# Design review: an antibody Fv against a bacterial Aha1-like domain protein

The target was a bacterial Activator of Hsp90 ATPase homologue 1/2-like C-terminal domain-containing protein.

Target sequence: MKQHFDIFIRAPRQRVWATMLEAPTYEQWTSAFCEGSRFEGSWDPGARIRFLDPAGHGMVSEIAEHRPAEFVSIRHLGFIENGKEDTTSEAVRAWAPCYENYTFTEEAGGTRVNVVIDSFTGYEAMMADTWPRALASLKSLCERTN

Starting Fv, with the heavy chain (HC) and light chain (LC) each numbered sequentially: VH: QVQLQESGPGLVKPSETLSLTCTVSGFSISSSHLHWVRQAPGKGLEWLGVIEPSGVTTYNTPFTSRLTISVDTSKNQFSLKLSSVTAADTAVYYCARSVNGPFGHWGQGTLVTVSS VL: EIVLTQSPDFQSVTPKEKVTITCRASQSRIFGLHWYQQKPDQSPKLLIKHAKTLASGIPSRFSGSGSGTDFTLTINSLEAEDAATYYCQQHYFYPVTFGQGTKLEIK

Co-folded model of the target and the binder:
Amino acid sequence: MKQHFDIFIRAPRQRVWATMLEAPTYEQWTSAFCEGSRFEGSWDPGARIRFLDPAGHGMVSEIAEHRPAEFVSIRHLGFIENGKEDTTSEAVRAWAPCYENYTFTEEAGGTRVNVVIDSFTGYEAMMADTWPRALASLKSLCERTN
Amino acid sequence: QVQLQESGPGLVKPSETLSLTCTVSGFSISSSHLHWVRQAPGKGLEWLGVIEPSGVTTYNTPFTSRLTISVDTSKNQFSLKLSSVTAADTAVYYCARSVNGPFGHWGQGTLVTVSS
Amino acid sequence: EIVLTQSPDFQSVTPKEKVTITCRASQSRIFGLHWYQQKPDQSPKLLIKHAKTLASGIPSRFSGSGSGTDFTLTINSLEAEDAATYYCQQHYFYPVTFGQGTKLEIK
């Protein structure tokens, strides 16, 4: 099932893009999901990228599409548990692949960020509660002059 | 060397606002997740809320209408305000810092009694 | 909200015994599970982070295990100073929640 979230940020697309994807600020705005959330890998098209918690659990993914300051599509391929990737088990095949897509649109005075995710069954309410807070954190980081 | 210390009035009248401050040292307050937790006498731990480095707050559901958490970076302090208190809000209040999830550093706690 | 249910609520224990405390989460795939010790009139102290990693300065008689929904804190060869209340905590999904606590007393 797809869920949609959006936020308007009073900053240019390039600043919003950089704040979202660069490691120090990525770790800050994604902490709404999991404190200590980070990534290893590259945002280049086709690149393998791992999204990890502090204990080495998370998701193994690839960058399906990357258009700087316009669009990025993450294809989630499986789970990571204790640093070990699982892209083949029955638990993973029940949901993989799934997508997390970001669209950055210039609007008067700033940028609209649209997020479209494939939600896991039973997690829709939790995502609906969490994504607005994560996007509010991104907005706050982008709108600081620091 | 990380330290957190709660301060504020130990007695608050019903219907008024409970106001506490946590003074911190040994870390950058603007880069930390900062929490308030309380413990009613003889009871367990109850998480109240957090303020993130971004300034975004998250409050536990029962407190969303009454609780405000804020930071003053110039004073190395963050604060709790809980409005419209009742006797049920009598508790020891702790501030705490989390790094990558667990609450590794806690204040000593301060008892706040709500009584007329 | 993720409910954490500890067992037992209370246990009277003899020094040198092995003690096991369990924590069950109401939802699977909880990875941010931590354990705290609280002695009388003191603030909580972090014991175990991320289910199984000892926090700095914690004696090796403490250990943690488990994943998914079922987690365990073990004290091998209990010492008198271990008389305290023990809490599990999940900090993976908001709101942060704690178990109801397990009080250990010395016989």

All structures and changes in binding described here came from computation, and none was measured.

## 1. HC position 58

Changing HC threonine 58 to glutamate was predicted to diminish binding greatly. In CDR-H2, Thr58 had hydrogen-bonded to target Arg133 and rested against it. Glutamate could in principle pair with that arginine, but the variant could not be placed reliably on the target, so the cause of the drop stayed unclear. The starting design remained the incumbent.

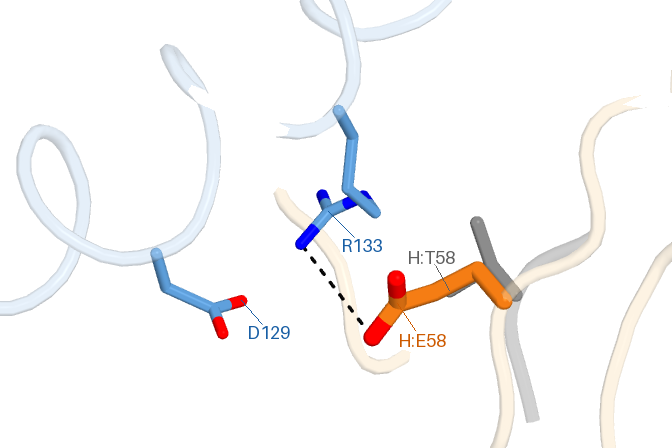
HC threonine 58 to glutamate, with the old side chain in gray, the new one in orange, and target Asp129 and Arg133 in blue. The close-ups each come from a single predicted structure, whose polar contacts are dashed; the discussion ignores those that don't recur across predictions.

## 2. HC positions 100 and 101

A variant combining HC asparagine 100 to tyrosine with HC glycine 101 to alanine scored far below the incumbent and was set aside. In CDR-H3, Tyr100 kept the backbone hydrogen bond to target Glu35 and the contact with target Pro54, and also reached target Gly36. HC Ala101 added its own backbone bond to target Glu35. Elsewhere, HC Glu52 lost its bond to target Ser137, but the contacts did not readily explain so large a fall.

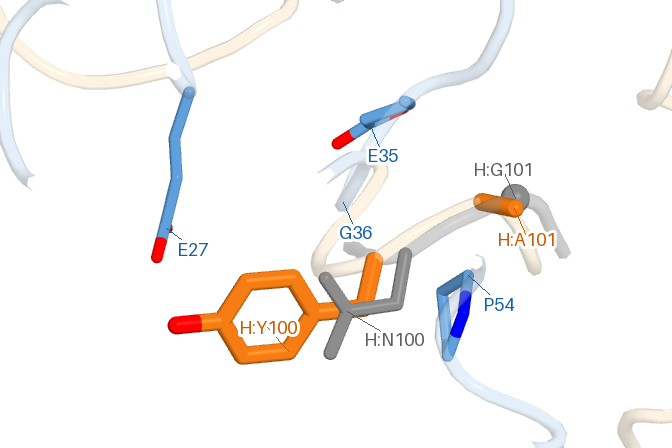
HC asparagine 100 to tyrosine and glycine 101 to alanine, with target Glu27, Glu35, Gly36 and Pro54.

## 3. HC position 54 and LC position 92

Together, HC serine 54 to threonine and LC tyrosine 92 to asparagine were predicted to be neutral, and the incumbent stood. HC Thr54, in CDR-H2, preserved serine's contacts with target Ser137, Ser140 and Leu141, though not its backbone bond to target Arg144. In CDR-L3, Tyr92 had lain against target Cys34 and Asp53, whereas the smaller asparagine only grazed target Phe33. Either both edits mattered little or their effects cancelled.

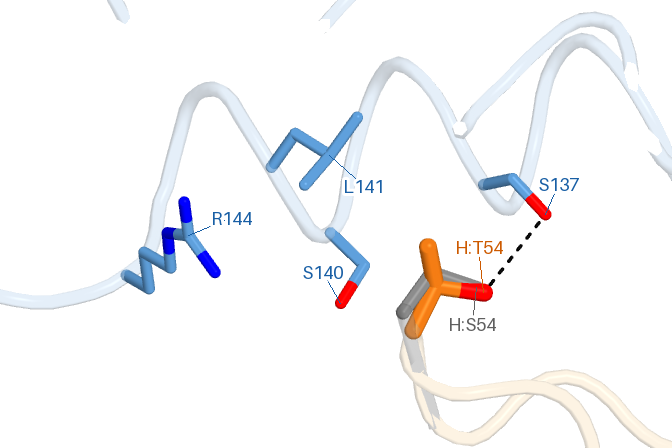
HC serine 54 to threonine, with target Ser137, Ser140, Leu141 and Arg144.

## 4. LC positions 94 and 95

With LC tyrosine 94 to glycine and LC proline 95 to arginine, computed binding went up. Neither original CDR-L3 residue had engaged the target much. LC Gly94 formed a main-chain hydrogen bond with the backbone of target Ala32, and LC Arg95 made a salt bridge with target Asp129, despite lying near the positive target Arg133. Removing a bulky ring and a rigid proline may have let the loop settle, although the edits' contributions could not be separated. This variant became the incumbent.

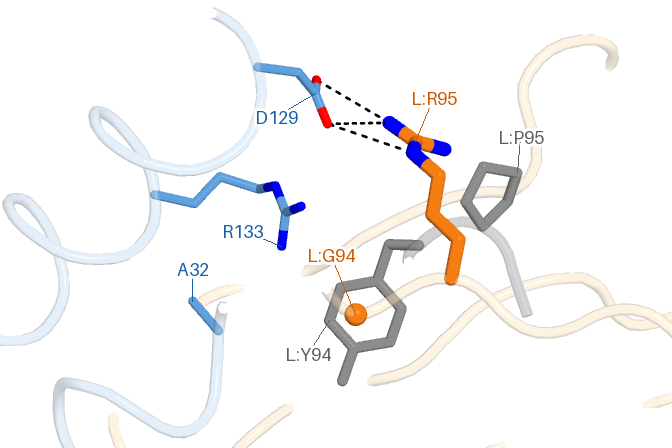
LC tyrosine 94 to glycine and proline 95 to arginine, with target Ala32, Asp129 and Arg133.

## 5. HC position 58

The variant carrying HC threonine 58 to isoleucine was predicted to bind far more weakly and was dropped. Isoleucine is branched like threonine but lacks a hydroxyl to bond with target Arg133. No dependable bound structure emerged. Taken with the glutamate result, this suggested that the site suits a small, neutral hydrogen-bonding side chain.

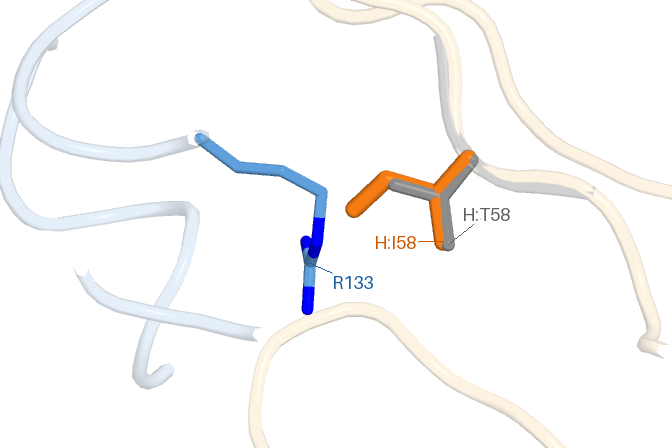
HC threonine 58 to isoleucine near target Arg133, with the variant superimposed on the earlier design's pose.

## 6. HC positions 55 and 100

Pairing HC glycine 55 to glutamate with HC asparagine 100 to lysine was predicted to boost binding, and both edits were carried forward. HC position 55, in CDR-H2, had no lasting target contact before or after. HC Lys100 matched asparagine's backbone bond to target Glu35 and its packing against target Pro54, so direct contacts did not explain the gain. A positive charge near the acidic target Glu35 and Asp53 may have helped, but neither edit was tested alone.

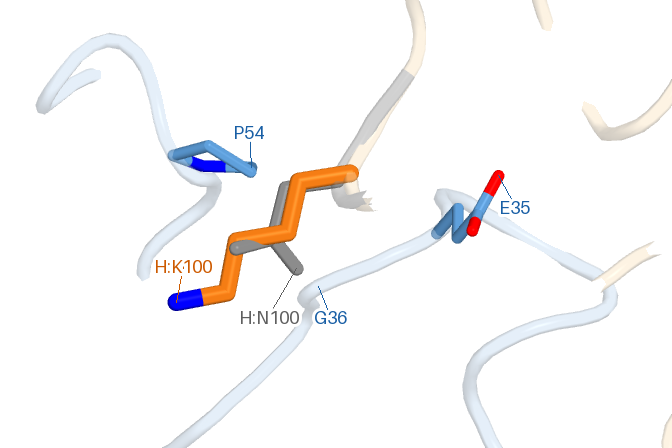
HC asparagine 100 to lysine, with target Glu35, Gly36 and Pro54.

## 7. HC position 98

Changing HC serine 98 to lysine was predicted to be strongly deleterious, so serine stayed. This CDR-H3 residue exchanged a hydrogen bond to target Glu35 for a salt bridge, while HC Gly101 lost the backbone bond it made to that glutamate in the incumbent. The long lysine probably disturbed a closely fitted set of hydrogen bonds, at a cost that the charge pair could not repay.

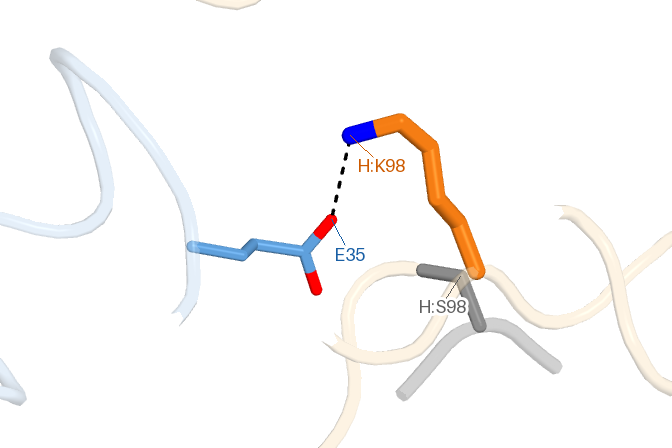
HC serine 98 to lysine, with target Glu35.

## 8. HC position 33 and LC position 93

The combination of HC histidine 33 to asparagine and LC phenylalanine 93 to methionine scored below the incumbent and was not kept. In CDR-H1, His33 had hydrogen-bonded to target Ser31 and Glu35; asparagine still touched the glutamate but made neither bond. LC Met93 retained phenylalanine's backbone bonds and its packing against target Phe33, Met126, Met127 and Thr130. The missing histidine bonds were the more visible explanation, though a flexible methionine might also fill this largely hydrophobic patch less well.

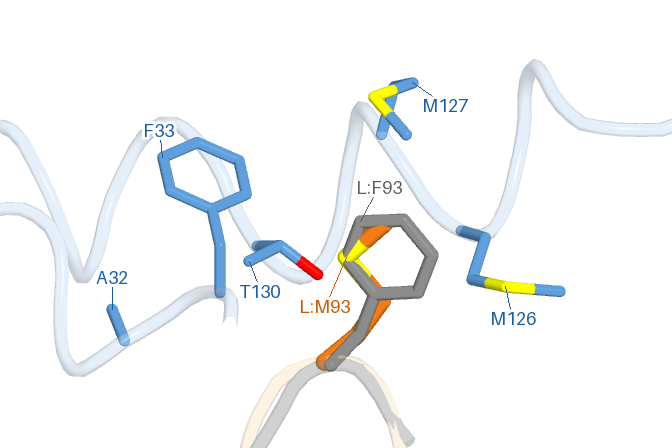
LC phenylalanine 93 to methionine, with target Ala32, Phe33, Met126, Met127 and Thr130.

## 9. HC position 54

Made alone, the edit of HC serine 54 to threonine was predicted to be beneficial and gave a new incumbent. Threonine kept the hydrogen bonds to target Ser137 and Ser140 and reached target Leu141, a contact that serine no longer made in the preceding incumbent. Its extra methyl group plausibly suited this nonpolar spot on the helix. HC Glu52 also regained its bond to target Ser137, while HC His33 lost one to target Ser31. In hindsight, LC Asn92 may have masked a benefit in variant 3, although the backgrounds differed.

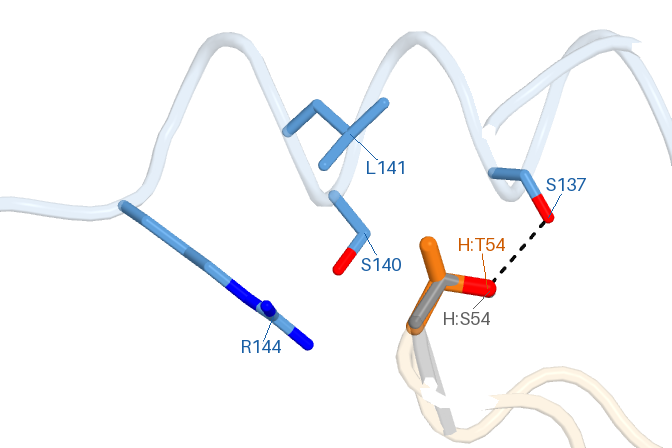
HC serine 54 to threonine, beside target Ser137, Ser140, Leu141 and Arg144.

## 10. LC position 31

After the edit of LC phenylalanine 31 to valine, computed binding went down sharply, and the incumbent was retained. The CDR-L1 ring had covered target Phe33 and Cys34, whereas valine met target Cys34 and Asp53. Losing the contact between the two phenylalanines was a likely cause, and hydrogen bonds gained by HC His33 and LC Gly94 did not compensate.

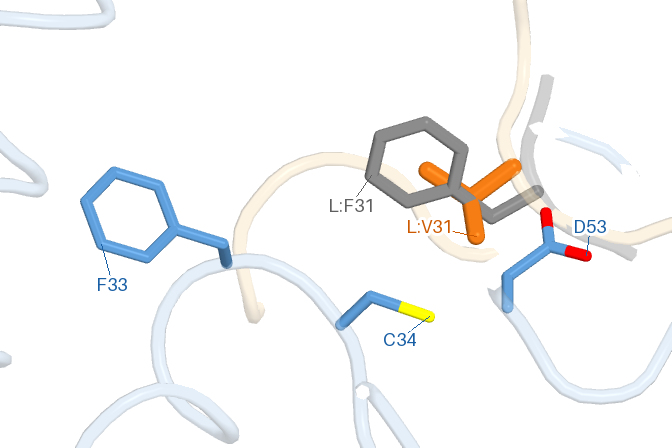
LC phenylalanine 31 to valine, with target Phe33, Cys34 and Asp53.

## 11. HC positions 52 and 53

A variant with HC glutamate 52 to tyrosine and HC proline 53 to phenylalanine scored far below the incumbent and was discarded. HC Glu52 had bonded to target Ser137, and the backbone of HC Pro53 to target Arg144. The new complex was too uncertain to interpret. Two large rings may have crowded the target helix, or CDR-H2 may have changed shape without its proline.

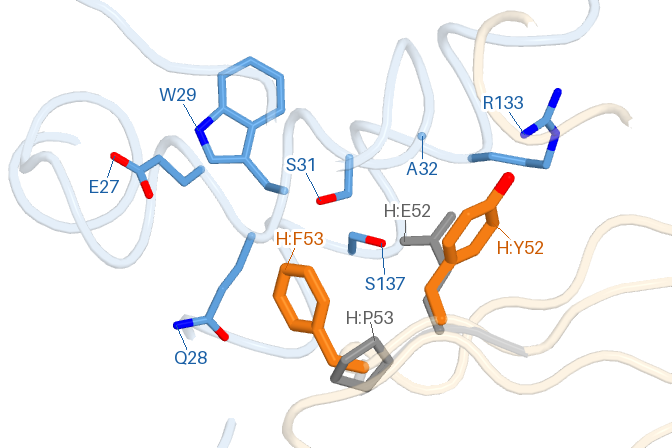
HC glutamate 52 to tyrosine and proline 53 to phenylalanine, overlaid on the earlier design's pose, with target residues including Gln28, Ser31, Arg133 and Ser137.

## 12. HC position 98 and LC position 94

Combining HC serine 98 to glutamate with LC glycine 94 to tyrosine was predicted to diminish binding severely, and neither edit was adopted. HC Ser98 had bonded to target Glu35, while LC Gly94 by now only skimmed target Ala32, Phe33 and Arg133. With no trustworthy placement for the variant, the reasons were conjecture: HC Glu98 could have crowded or repelled target Glu35, and the restored tyrosine could have hindered CDR-L3.

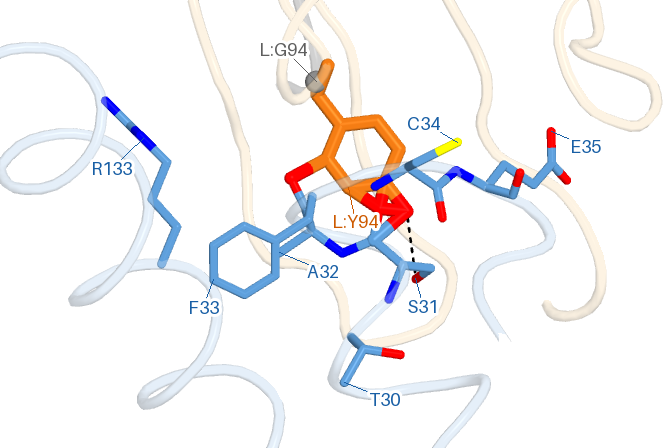
LC glycine 94 to tyrosine, with target Thr30 through Glu35 and Arg133.

## 13. LC positions 31 and 94

With LC phenylalanine 31 to leucine and LC glycine 94 to tyrosine, the Fv was predicted to bind much more weakly, leaving the incumbent in place. Like valine before it, LC Leu31 touched target Cys34 but missed target Phe33. LC Tyr94 lay against target Ser31 and Ala32. The result fitted a preference for an aromatic ring at LC position 31, but the tyrosine, shared with variant 12, could also have contributed.

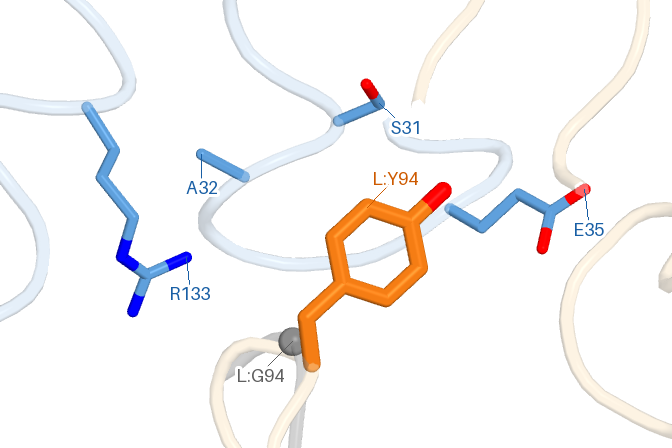
LC glycine 94 to tyrosine, with target Ser31, Ala32, Glu35 and Arg133.

## 14. HC position 104 and LC position 29

The edits HC glycine 104 to alanine and LC arginine 29 to valine left computed binding about level and were not taken up. HC position 104, in CDR-H3, had no persistent target contact with either residue. In CDR-L1, valine gave up arginine's contact with target Phe79. That contact may have been dispensable, or new hydrogen bonds from HC His33 and Glu52 may have offset both its loss and that of the backbone bond between LC Phe93 and target Phe33.

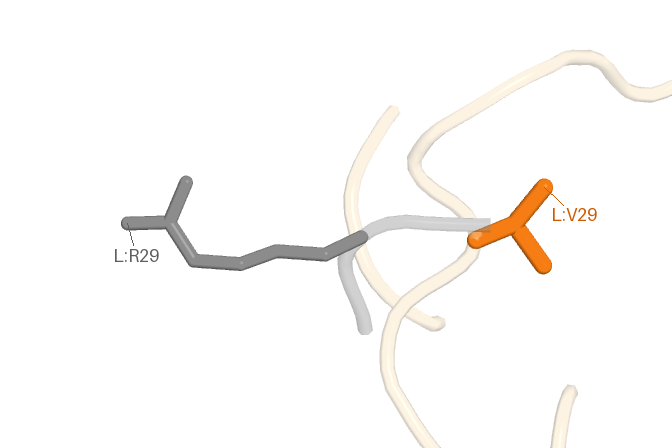
LC arginine 29 to valine, with the old binder superimposed on the new pose and no target residue near enough to draw.

## 15. HC position 100 and LC position 50

Changing HC lysine 100 to threonine along with LC histidine 50 to alanine was predicted to be deleterious, and the incumbent held. HC Thr100 still met target Pro54 but lacked both the positive charge and the backbone bond to target Glu35. In CDR-L2, alanine lost histidine's faint contact with target Pro54 and Ala55. Either edit could have loosened the hold on these target loops.

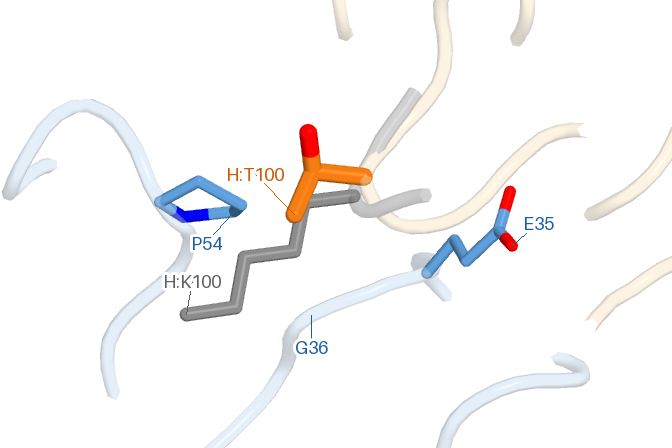
HC lysine 100 to threonine, with target Glu35, Gly36 and Pro54.

## 16. HC position 100 and LC position 50

The pair HC lysine 100 to isoleucine and LC histidine 50 to methionine scored far below the incumbent and was rejected. No reliable complex showed what became of the contacts with target Glu35 and Pro54. Isoleucine and threonine both branch close to the backbone, which might strain CDR-H3, but both variants also removed the lysine's charge and LC His50.

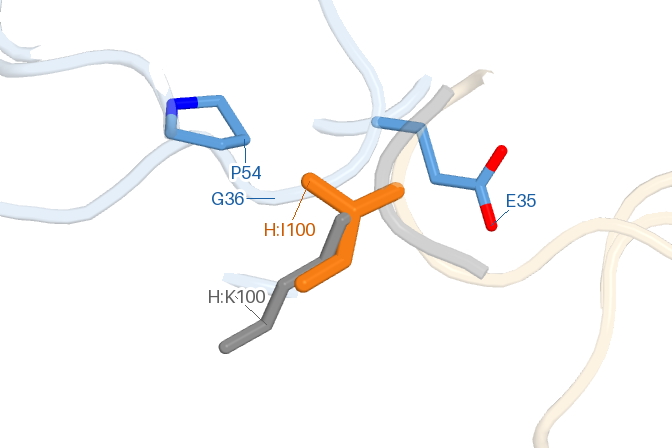
HC lysine 100 to isoleucine, overlaid on the earlier design's pose, with target Glu35, Gly36 and Pro54.

## The resulting design

Variant 9 was the best overall and was predicted to bind far more tightly than the starting Fv, with a confidently modelled interface. It carried HC serine 54 to threonine, glycine 55 to glutamate and asparagine 100 to lysine, plus LC tyrosine 94 to glycine and proline 95 to arginine.

Final sequence: VH: QVQLQESGPGLVKPSETLSLTCTVSGFSISSSHLHWVRQAPGKGLEWLGVIEPTEVTTYNTPFTSRLTISVDTSKNQFSLKLSSVTAADTAVYYCARSVKGPFGHWGQGTLVTVSS VL: EIVLTQSPDFQSVTPKEKVTITCRASQSRIFGLHWYQQKPDQSPKLLIKHAKTLASGIPSRFSGSGSGTDFTLTINSLEAEDAATYYCQQHYFGRVTFGQGTKLEIK

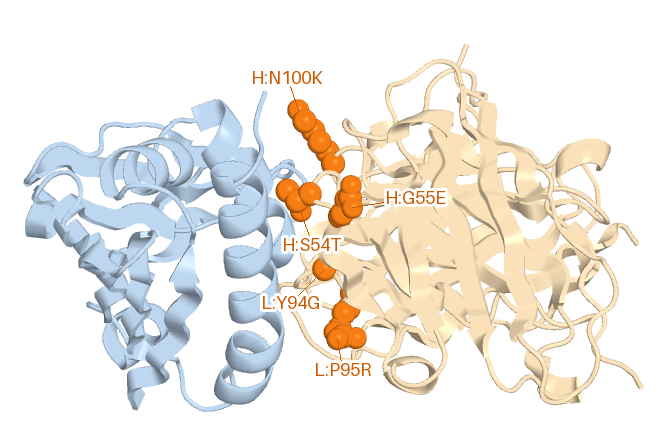
The whole final complex, with the target in pale blue, the binder in pale orange and the side chains that differ from the start as orange spheres.

## What this target wants from a binder

Along the target helix bearing Arg133, Ser137 and Leu141, the predictions favored compact hydroxyl side chains, namely threonine at HC positions 54 and 58, with HC Glu52 and Pro53 retained. Around target Glu35, they favored a small HC Ser98, HC His33, and backbone hydrogen bonds from HC Lys100 and Gly101. The lysine's predicted advantage over asparagine was seen only together with HC Glu55.

On the light chain, the predictions favored an aromatic LC Phe31 against target Phe33, and the pairing of LC Gly94 with LC Arg95, which reached target Asp129. LC Phe93 covered the patch around target Met126 and Met127, though it was never varied alone.

The predictions argued against glutamate or isoleucine at HC position 58, longer charged residues at HC position 98 and aliphatic replacements for LC Phe31. On the weaker evidence of paired edits, they also disfavored aromatics at HC positions 52 and 53, and tyrosine, threonine or isoleucine at HC position 100. Opposite charge alone was a poor guide: computed binding fell steeply whenever a small hydroxyl residue bonded to a charged target residue was swapped for the complementary charge.